Designing a minibinder for bacterial thiamine-phosphate pyrophosphorylase

A tyrosine marks this site on bacterial thiamine-phosphate pyrophosphorylase. It sits on a helix among leucine and isoleucine side chains, forming a hydrophobic patch bordered by charged residues.

The target sequence: MISNLEKALGFKLEAFNYLYVLCDYETLLKKNISLETFVDLCRKKDVKIIQYRDKISSFEEQKINLLYLKSQLNIPIIVNDKIELIDFADGLHLGQEDLEKIHKDKKLAIKLVRTKIKDKLLGLSTHNEIEILEANELNLDMIGLGAYKQTNTKDVSTILGEKISYLAKISKHPVCAIGGVKIEDKILNVKFNVVGSGFFDEN

The starting binder, 72 residues long: QTAEEFVEAYVAKLPPNASAKQELAMLLAIFRAEGIDPRSKDKKERKKAYRIVRIFVRALERRERRRRRRRR

Predicted structure:
Amino acid sequence: MISNLEKALGFKLEAFNYLYVLCDYETLLKKNISLETFVDLCRKKDVKIIQYRDKISSFEEQKINLLYLKSQLNIPIIVNDKIELIDFADGLHLGQEDLEKIHKDKKLAIKLVRTKIKDKLLGLSTHNEIEILEANELNLDMIGLGAYKQTNTKDVSTILGEKISYLAKISKHPVCAIGGVKIEDKILNVKFNVVGSGFFDEN
Amino acid sequence: QTAEEFVEAYVAKLPPNASAKQELAMLLAIFRAEGIDPRSKDKKERKKAYRIVRIFVRALERRERRRRRRRR
């Protein structure tokens, strides 16, 4: 049986710790990295999923960037938060707060999201056992689970460390570890390593 | 023929209420017709592809504005 996620990926999830990269457009601009260069890095490092995040660009600029990425890469492109961009993407990722804004009942919130995105990929951020168990009952394709380790960013409310592998085992959905995760990390029970600014670091 | 001119010509062929899927298919058709390999190893060609996408999206916006005016 092939899952919706495996169909979008074009392969079966038989290994672990596949690379999932955050394309944070503000970060690209600050580091003076073009989307062209970002695409080259994705090919070189064998990226399997991209999450596009853009809090600064107009809708038109975001459409340009998403269409460019889709024209250049044959991998799923997930948009962060912005359901209005779903037509130009392969999926949507929501935080707990994003879901709460839609409806206080999480099952109904997911149903409402699904009426718009249909069978496109849907991910939800989780941070603890309670949220994972709730997510197990939701129509999702994957979950984010973090933070793994302390990052240079402040205000991380939960650091999971070694617990992440145990928590990931509880999930019925493929788990994407996030927060201080490195490309080379070998995290048990985690299907995807979600890497942000560390994607641009030299070994 | 400028990049703006040929992109406009292709955009004009889209149906009035083209879906995002139809728009992407048209963009890829433009690349093929103009000999632009989106996976090219040539940095110059990759930069040209990004510029074409920008021109394409702006052409879609201009077409939509013209459609709205004619309906009014």

Every structure here is a prediction, and each effect on binding is judged from the modelled interface rather than measured.

That tyrosine is target Tyr68. The binder's third helix lies against it and target Ile64, while its second helix reaches target Ser71, Asp87 and Phe88. Swaps are always in the binder, and each trial is built on and compared with the working design, the best so far.

Trial 1. Leu28Glu replaces a second-helix leucine resting on target Ser71. Tyr50Trp enlarges a third-helix ring that lies against target Leu35, Ile64 and Tyr68 and hydrogen-bonds to Asn65. The variant underperforms badly in silico, and no reliable binding arrangement emerges. Tryptophan may fit the tyrosine's space poorly, or the glutamate may be costly to bury.

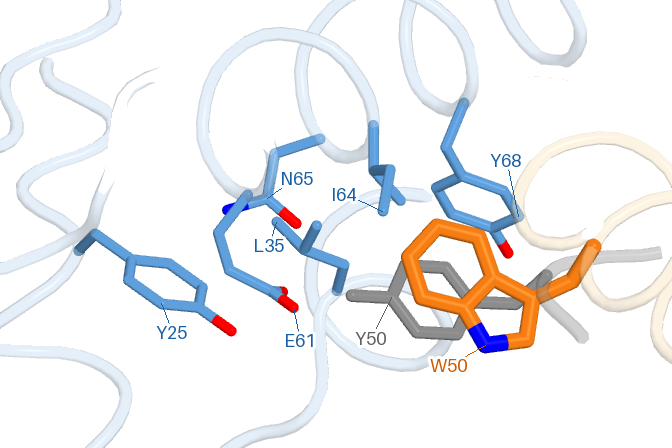
Tyr50Trp near target Leu35, Ile64, Asn65 and Tyr68, with the old side chain gray, the new one orange and target residues blue. These views use one predicted model apiece and draw its polar contacts as dashes; the discussion ignores those that don't recur across predictions.

Trial 2. Tyr50Trp again replaces the ring on the hydrophobic patch, now with Leu24Val, which shortens a second-helix residue grazing target Leu67 and Lys70. In silico, this pair underperforms by a wide margin. The binder cannot be placed with confidence. Suspicion falls on the shared tryptophan, although neither trial tests it alone.

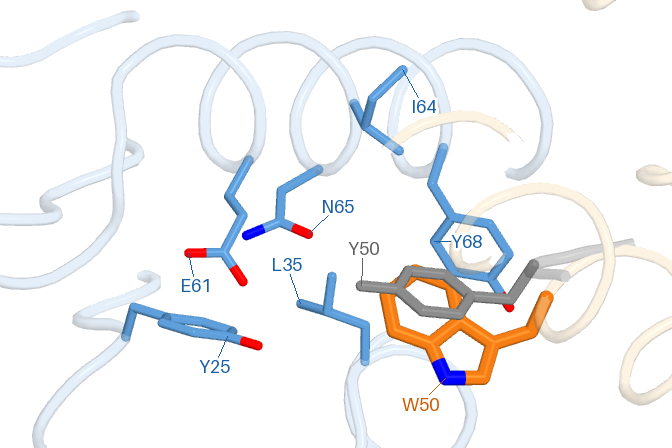
Tyr50Trp among target Tyr25, Leu35, Ile64 and Tyr68.

Trial 3. Tyr50Gly removes that ring altogether, and Arg54Asp reverses a third-helix charge that pairs with target Glu61 while its side chain leans on Ile64. The result underperforms severely in silico, with no dependable pose. Plausibly, glycine leaves the patch uncovered and loosens the helix, while aspartate repels the target's glutamate.

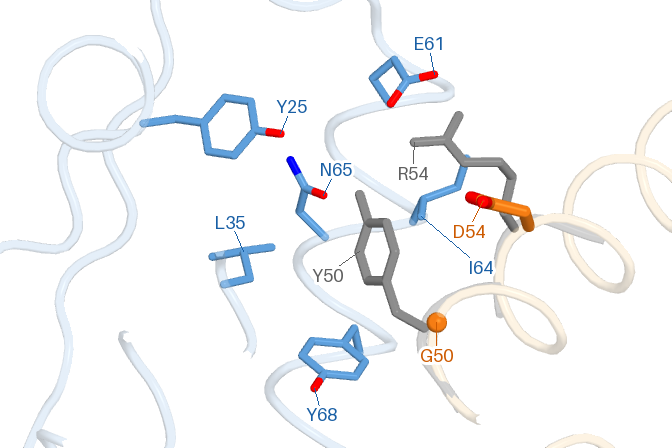
Tyr50Gly and Arg54Asp laid onto the working design's pose, near target Glu61, Ile64 and Tyr68.

Trial 4. Leu24Glu puts a charge where leucine brushes target Leu67 and Lys70, and Val53Tyr enlarges a third-helix residue seated on target Ile64 and Tyr68. Together they underperform heavily in silico. The modelled placement is uncertain, but a crowded ring or a carboxylate beside a hydrophobic surface could be responsible.

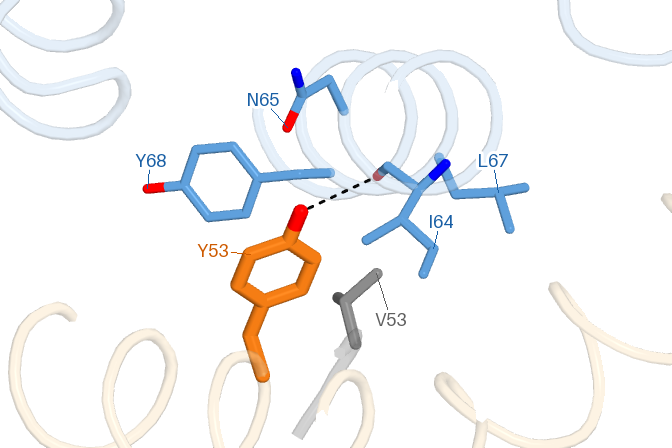
Val53Tyr beside target Ile64, Leu67 and Tyr68.

Trial 5. Pro38Asn changes a loop residue whose backbone hydrogen-bonds to target Arg43 and Gln72. Ala49Tyr adds bulk where the third helix just reaches target Tyr68 and Gln72. The variant greatly underperforms in silico and yields no trustworthy complex. The loop may need proline's stiffness, or the tyrosine may lack room.

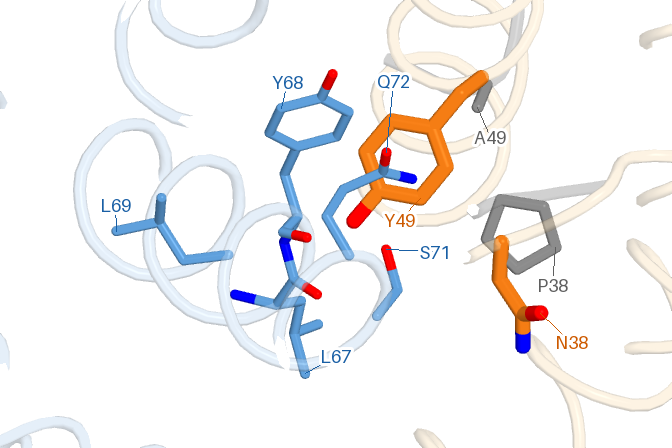
Pro38Asn and Ala49Tyr overlaid on the working design's pose, near target Tyr68, Ser71 and Gln72.

Trial 6. In the second helix, Ala20Gly trims a residue touching target Asp87 and Phe88, and Glu23Gln neutralizes the salt-bridge partner of target Lys63. This pair outperforms the working design in silico. The backbone of binder Gly20 now hydrogen-bonds to target Asp87, while binder Gln23 hydrogen-bonds to target Lys63 and lies against Phe88. Binder Leu24 and Arg39 also reach target Ser71 and Asn74, respectively. Losing the methyl group may let the helix settle closer, though the credit cannot be divided. Both swaps are carried forward.

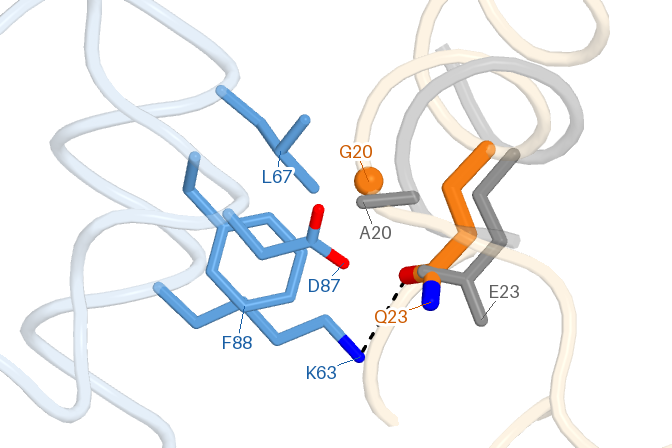
Ala20Gly and Glu23Gln with target Lys63, Asp87 and Phe88.

Trial 7. Ser19Asn alters a loop residue skimming target Asp87, and Arg58His replaces a third-helix arginine that bridges to target Glu60 and Glu61. In silico, the variant roughly matches the working design, which stays unchanged. Binder Asn19 remains peripheral, and His58 rests on target Glu60 and hydrogen-bonds to it, perhaps compensating for the lost salt bridges.

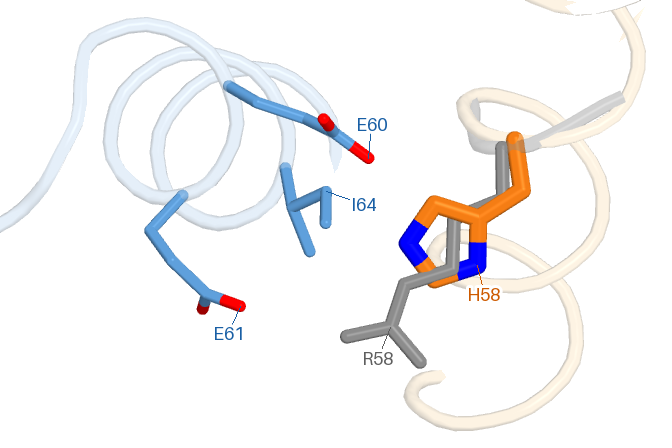
Arg58His near target Glu60, Glu61 and Ile64.

Trial 8. Lys21Arg keeps a positive charge on the second helix, in slight contact with target Asp87. Glu61Arg reverses a third-helix negative charge close to target Glu60. The two designs come out about level in silico, so neither swap is kept. Binder Arg21 stays marginal, while Arg61 forms a salt bridge with target Glu60. That gain may be offset as binder Gln23 leaves target Phe88 and binder Arg39 leaves target Asn74.

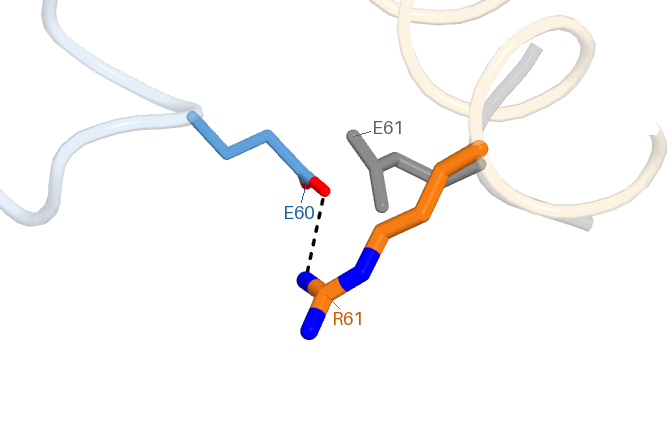
The binder's Glu61Arg beside target Glu60.

Trial 9. Val53Leu enlarges the valine on target Ile64 and Tyr68, and Val57Ala shrinks the one a turn along, on target Lys63 and Ile64. The combination underperforms sharply in silico. Binder Leu53 adds target Leu67, but binder Ala57 retains only target Ile64. Binder Gly20, Leu24 and Tyr50 lose their respective contacts with target Asp87, Ser71 and Ile64, suggesting that redistributing bulk unsettles both helices.

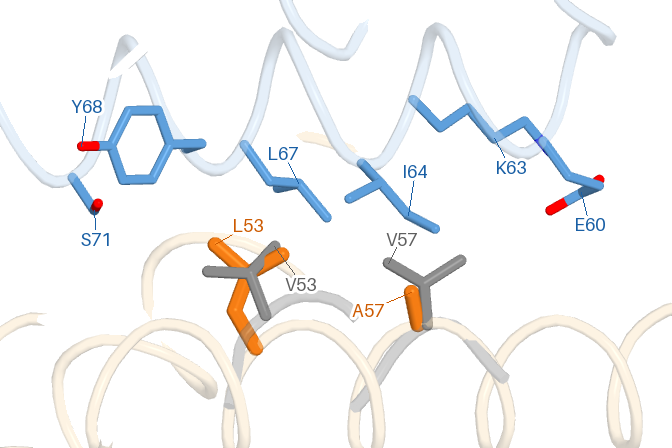
Val53Leu and Val57Ala with target Lys63, Ile64, Leu67 and Tyr68.

Trial 10. Val57Lys puts a long, charged side chain where valine meets target Lys63 and Ile64, and Arg58Asn removes the arginine paired with target Glu60 and Glu61. This variant underperforms drastically in silico, and its position on the target is unresolved. Since histidine is tolerated at binder position 58, the likelier problem is the new lysine approaching the target's own, though asparagine may contribute.

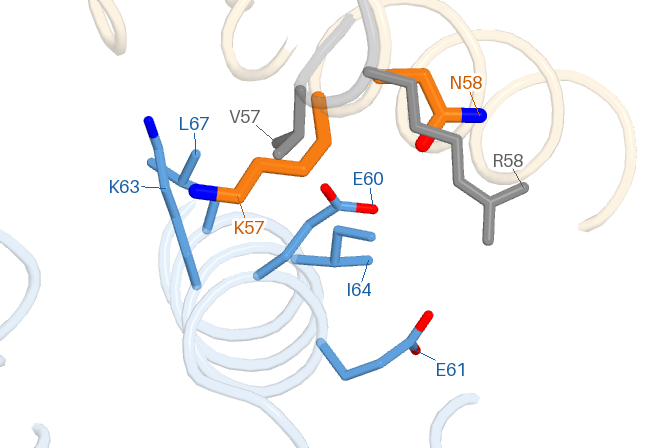
Val57Lys and Arg58Asn laid onto the working design's pose, near target Glu60, Lys63 and Ile64.

Trial 11. Lys21Leu and Lys47Ala remove two lysines, the first grazing target Asp87 and the second, on the third helix, lying against target Glu36. In silico, the pair underperforms by far. Both replacements make only glancing contact with those partners. The contacts with target Phe88 and Asn74 lost in trial 8 vanish again, but that loss was tolerated there. The contacts therefore explain little; reduced positive charge near acidic residues may matter.

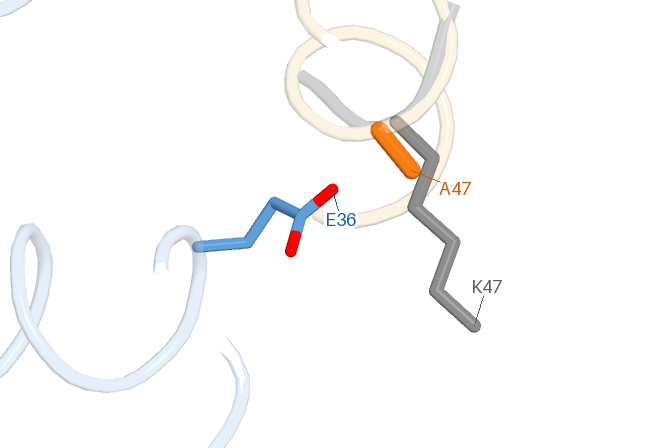
Lys47Ala next to target Glu36.

Trial 12. Leu24Val shortens a leucine now nestled against target Leu67, Lys70 and Ser71, and Pro38Trp replaces the proline whose backbone bonds to target Gln72. The variant underperforms severely in silico, with no convincing pose. Valine's shorter reach and weaker helix preference, or a reshaped loop, could each account for this.

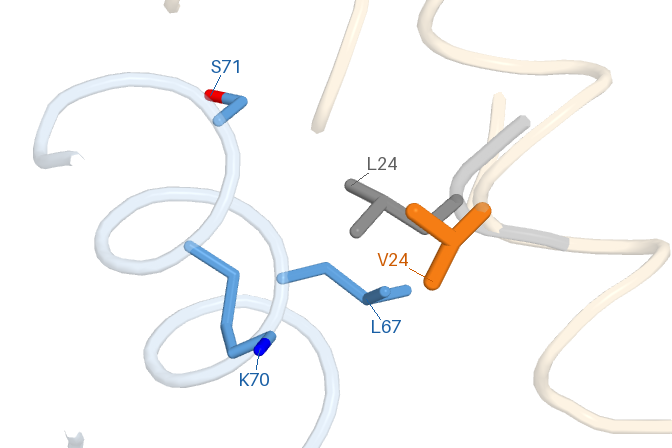
Leu24Val overlaid on the working design's pose, with target Leu67, Lys70 and Ser71.

Trial 13. Leu24Thr makes that same contact residue small and polar, while Arg54Trp replaces the arginine on target Glu61 and Ile64. These swaps greatly underperform in silico. Binder Thr24 only brushes target Leu67, and binder Trp54 keeps target Ile64 without the salt bridge. Some packing appears elsewhere, but binder Gln23, Val53 and Arg58 lose their respective interactions with target Phe88, Tyr68 and Glu60. The new packing apparently cannot make up for these losses.

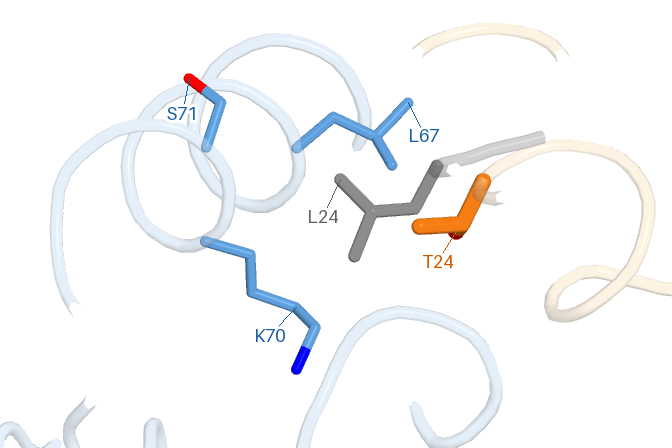
Leu24Thr near target Leu67, Lys70 and Ser71.

Trial 14. Gly20Met adds a side chain where the backbone bonds to target Asp87, and Leu24Lys puts a charge on the contact with target Leu67, Lys70 and Ser71. The result underperforms heavily in silico. Binder Met20 lies on target Asp87 and Phe88, but binder Lys24 scarcely reaches target Lys70, and binder Gln23 loses both partners. The second helix may be displaced, and a new salt bridge from binder Glu61 to target Lys63 evidently does not compensate.

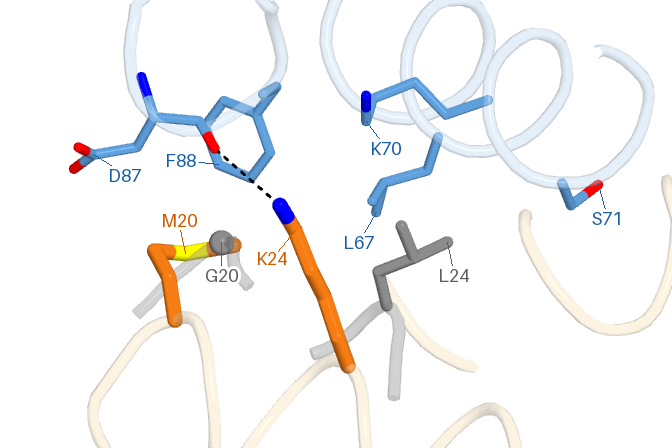
Gly20Met and Leu24Lys with target Leu67, Lys70, Asp87 and Phe88.

Trial 15. Gln23Leu replaces the residue that bonds to target Lys63 and touches Phe88, and Glu61Ser removes the negative charge near target Glu60. The variant underperforms in silico, though not drastically. Binder Ser61 makes little contact. Binder Leu23 keeps target Phe88, but its side chain cannot hydrogen-bond, and binder Gly20 loses its bond to target Asp87. These losses probably outweigh new third-helix packing on target Leu67.

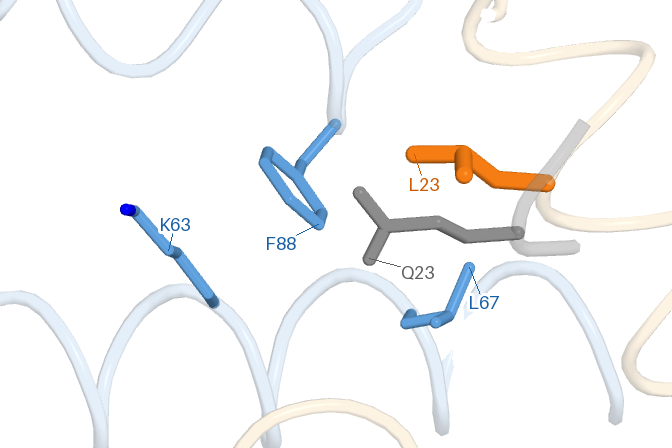
Gln23Leu among target Lys63, Leu67 and Phe88.

Trial 16. Gln1Met changes the binder's first residue, which has no lasting contact with the target. Arg46Met replaces a third-helix arginine that touches target Glu36 and pairs with Asp40, close to the like-charged Arg43. In silico, the variant outperforms the working design, and both swaps are kept. Binder Met46 lies against target Glu36 and Val39, and its backbone hydrogen-bonds to target Tyr68. Binder Phe31 and Lys43 gain target Ser71 and Asp40, respectively, and the backbone bond of binder Pro38 moves from target Gln72 to Arg43. Since binder Met1 still has no steady partner, added hydrophobic contact and relief of repulsion at position 46 are the likelier causes, though neither swap is tested alone.

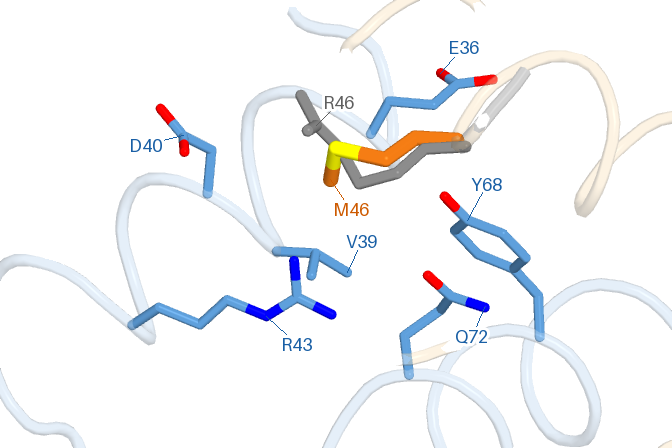
Arg46Met with target Glu36, Val39, Asp40, Arg43 and Tyr68.

The best design comes from trial 16 and carries Gln1Met, Ala20Gly, Glu23Gln and Arg46Met. It far outperforms the start in silico, and its interface is predicted with confidence.

Its sequence: MTAEEFVEAYVAKLPPNASGKQQLAMLLAIFRAEGIDPRSKDKKEMKKAYRIVRIFVRALERRERRRRRRRR

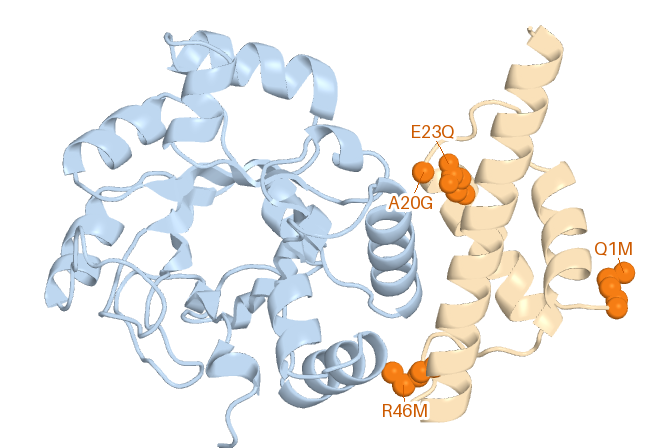
The final complex, with the target pale blue, the binder pale orange and side chains that differ from the start as orange spheres.

What does this target want from a binder? Because the swaps come in pairs, each preference is an inference. At the centre, the predictions favor binder Tyr50 and the compact Val53 and Val57 over the patch around target Ile64 and Tyr68, with binder Leu24 and Leu28 along the same target helix. Around this core, they favor glycine at binder position 20, a hydrogen-bonding glutamine at 23, proline at 38 and an uncharged, flexible methionine at 46. Positive side chains at binder positions 47 and 54 suit target Glu36 and Glu61, while binder positions 19, 58 and 61 allow some variation.

The predictions disfavor resizing the central residues, shortening or charging binder Leu24, and removing the positive charges at binder positions 21 and 47 together. They also caution against trading the backbone hydrogen bond at binder position 20 for extra hydrophobic contact.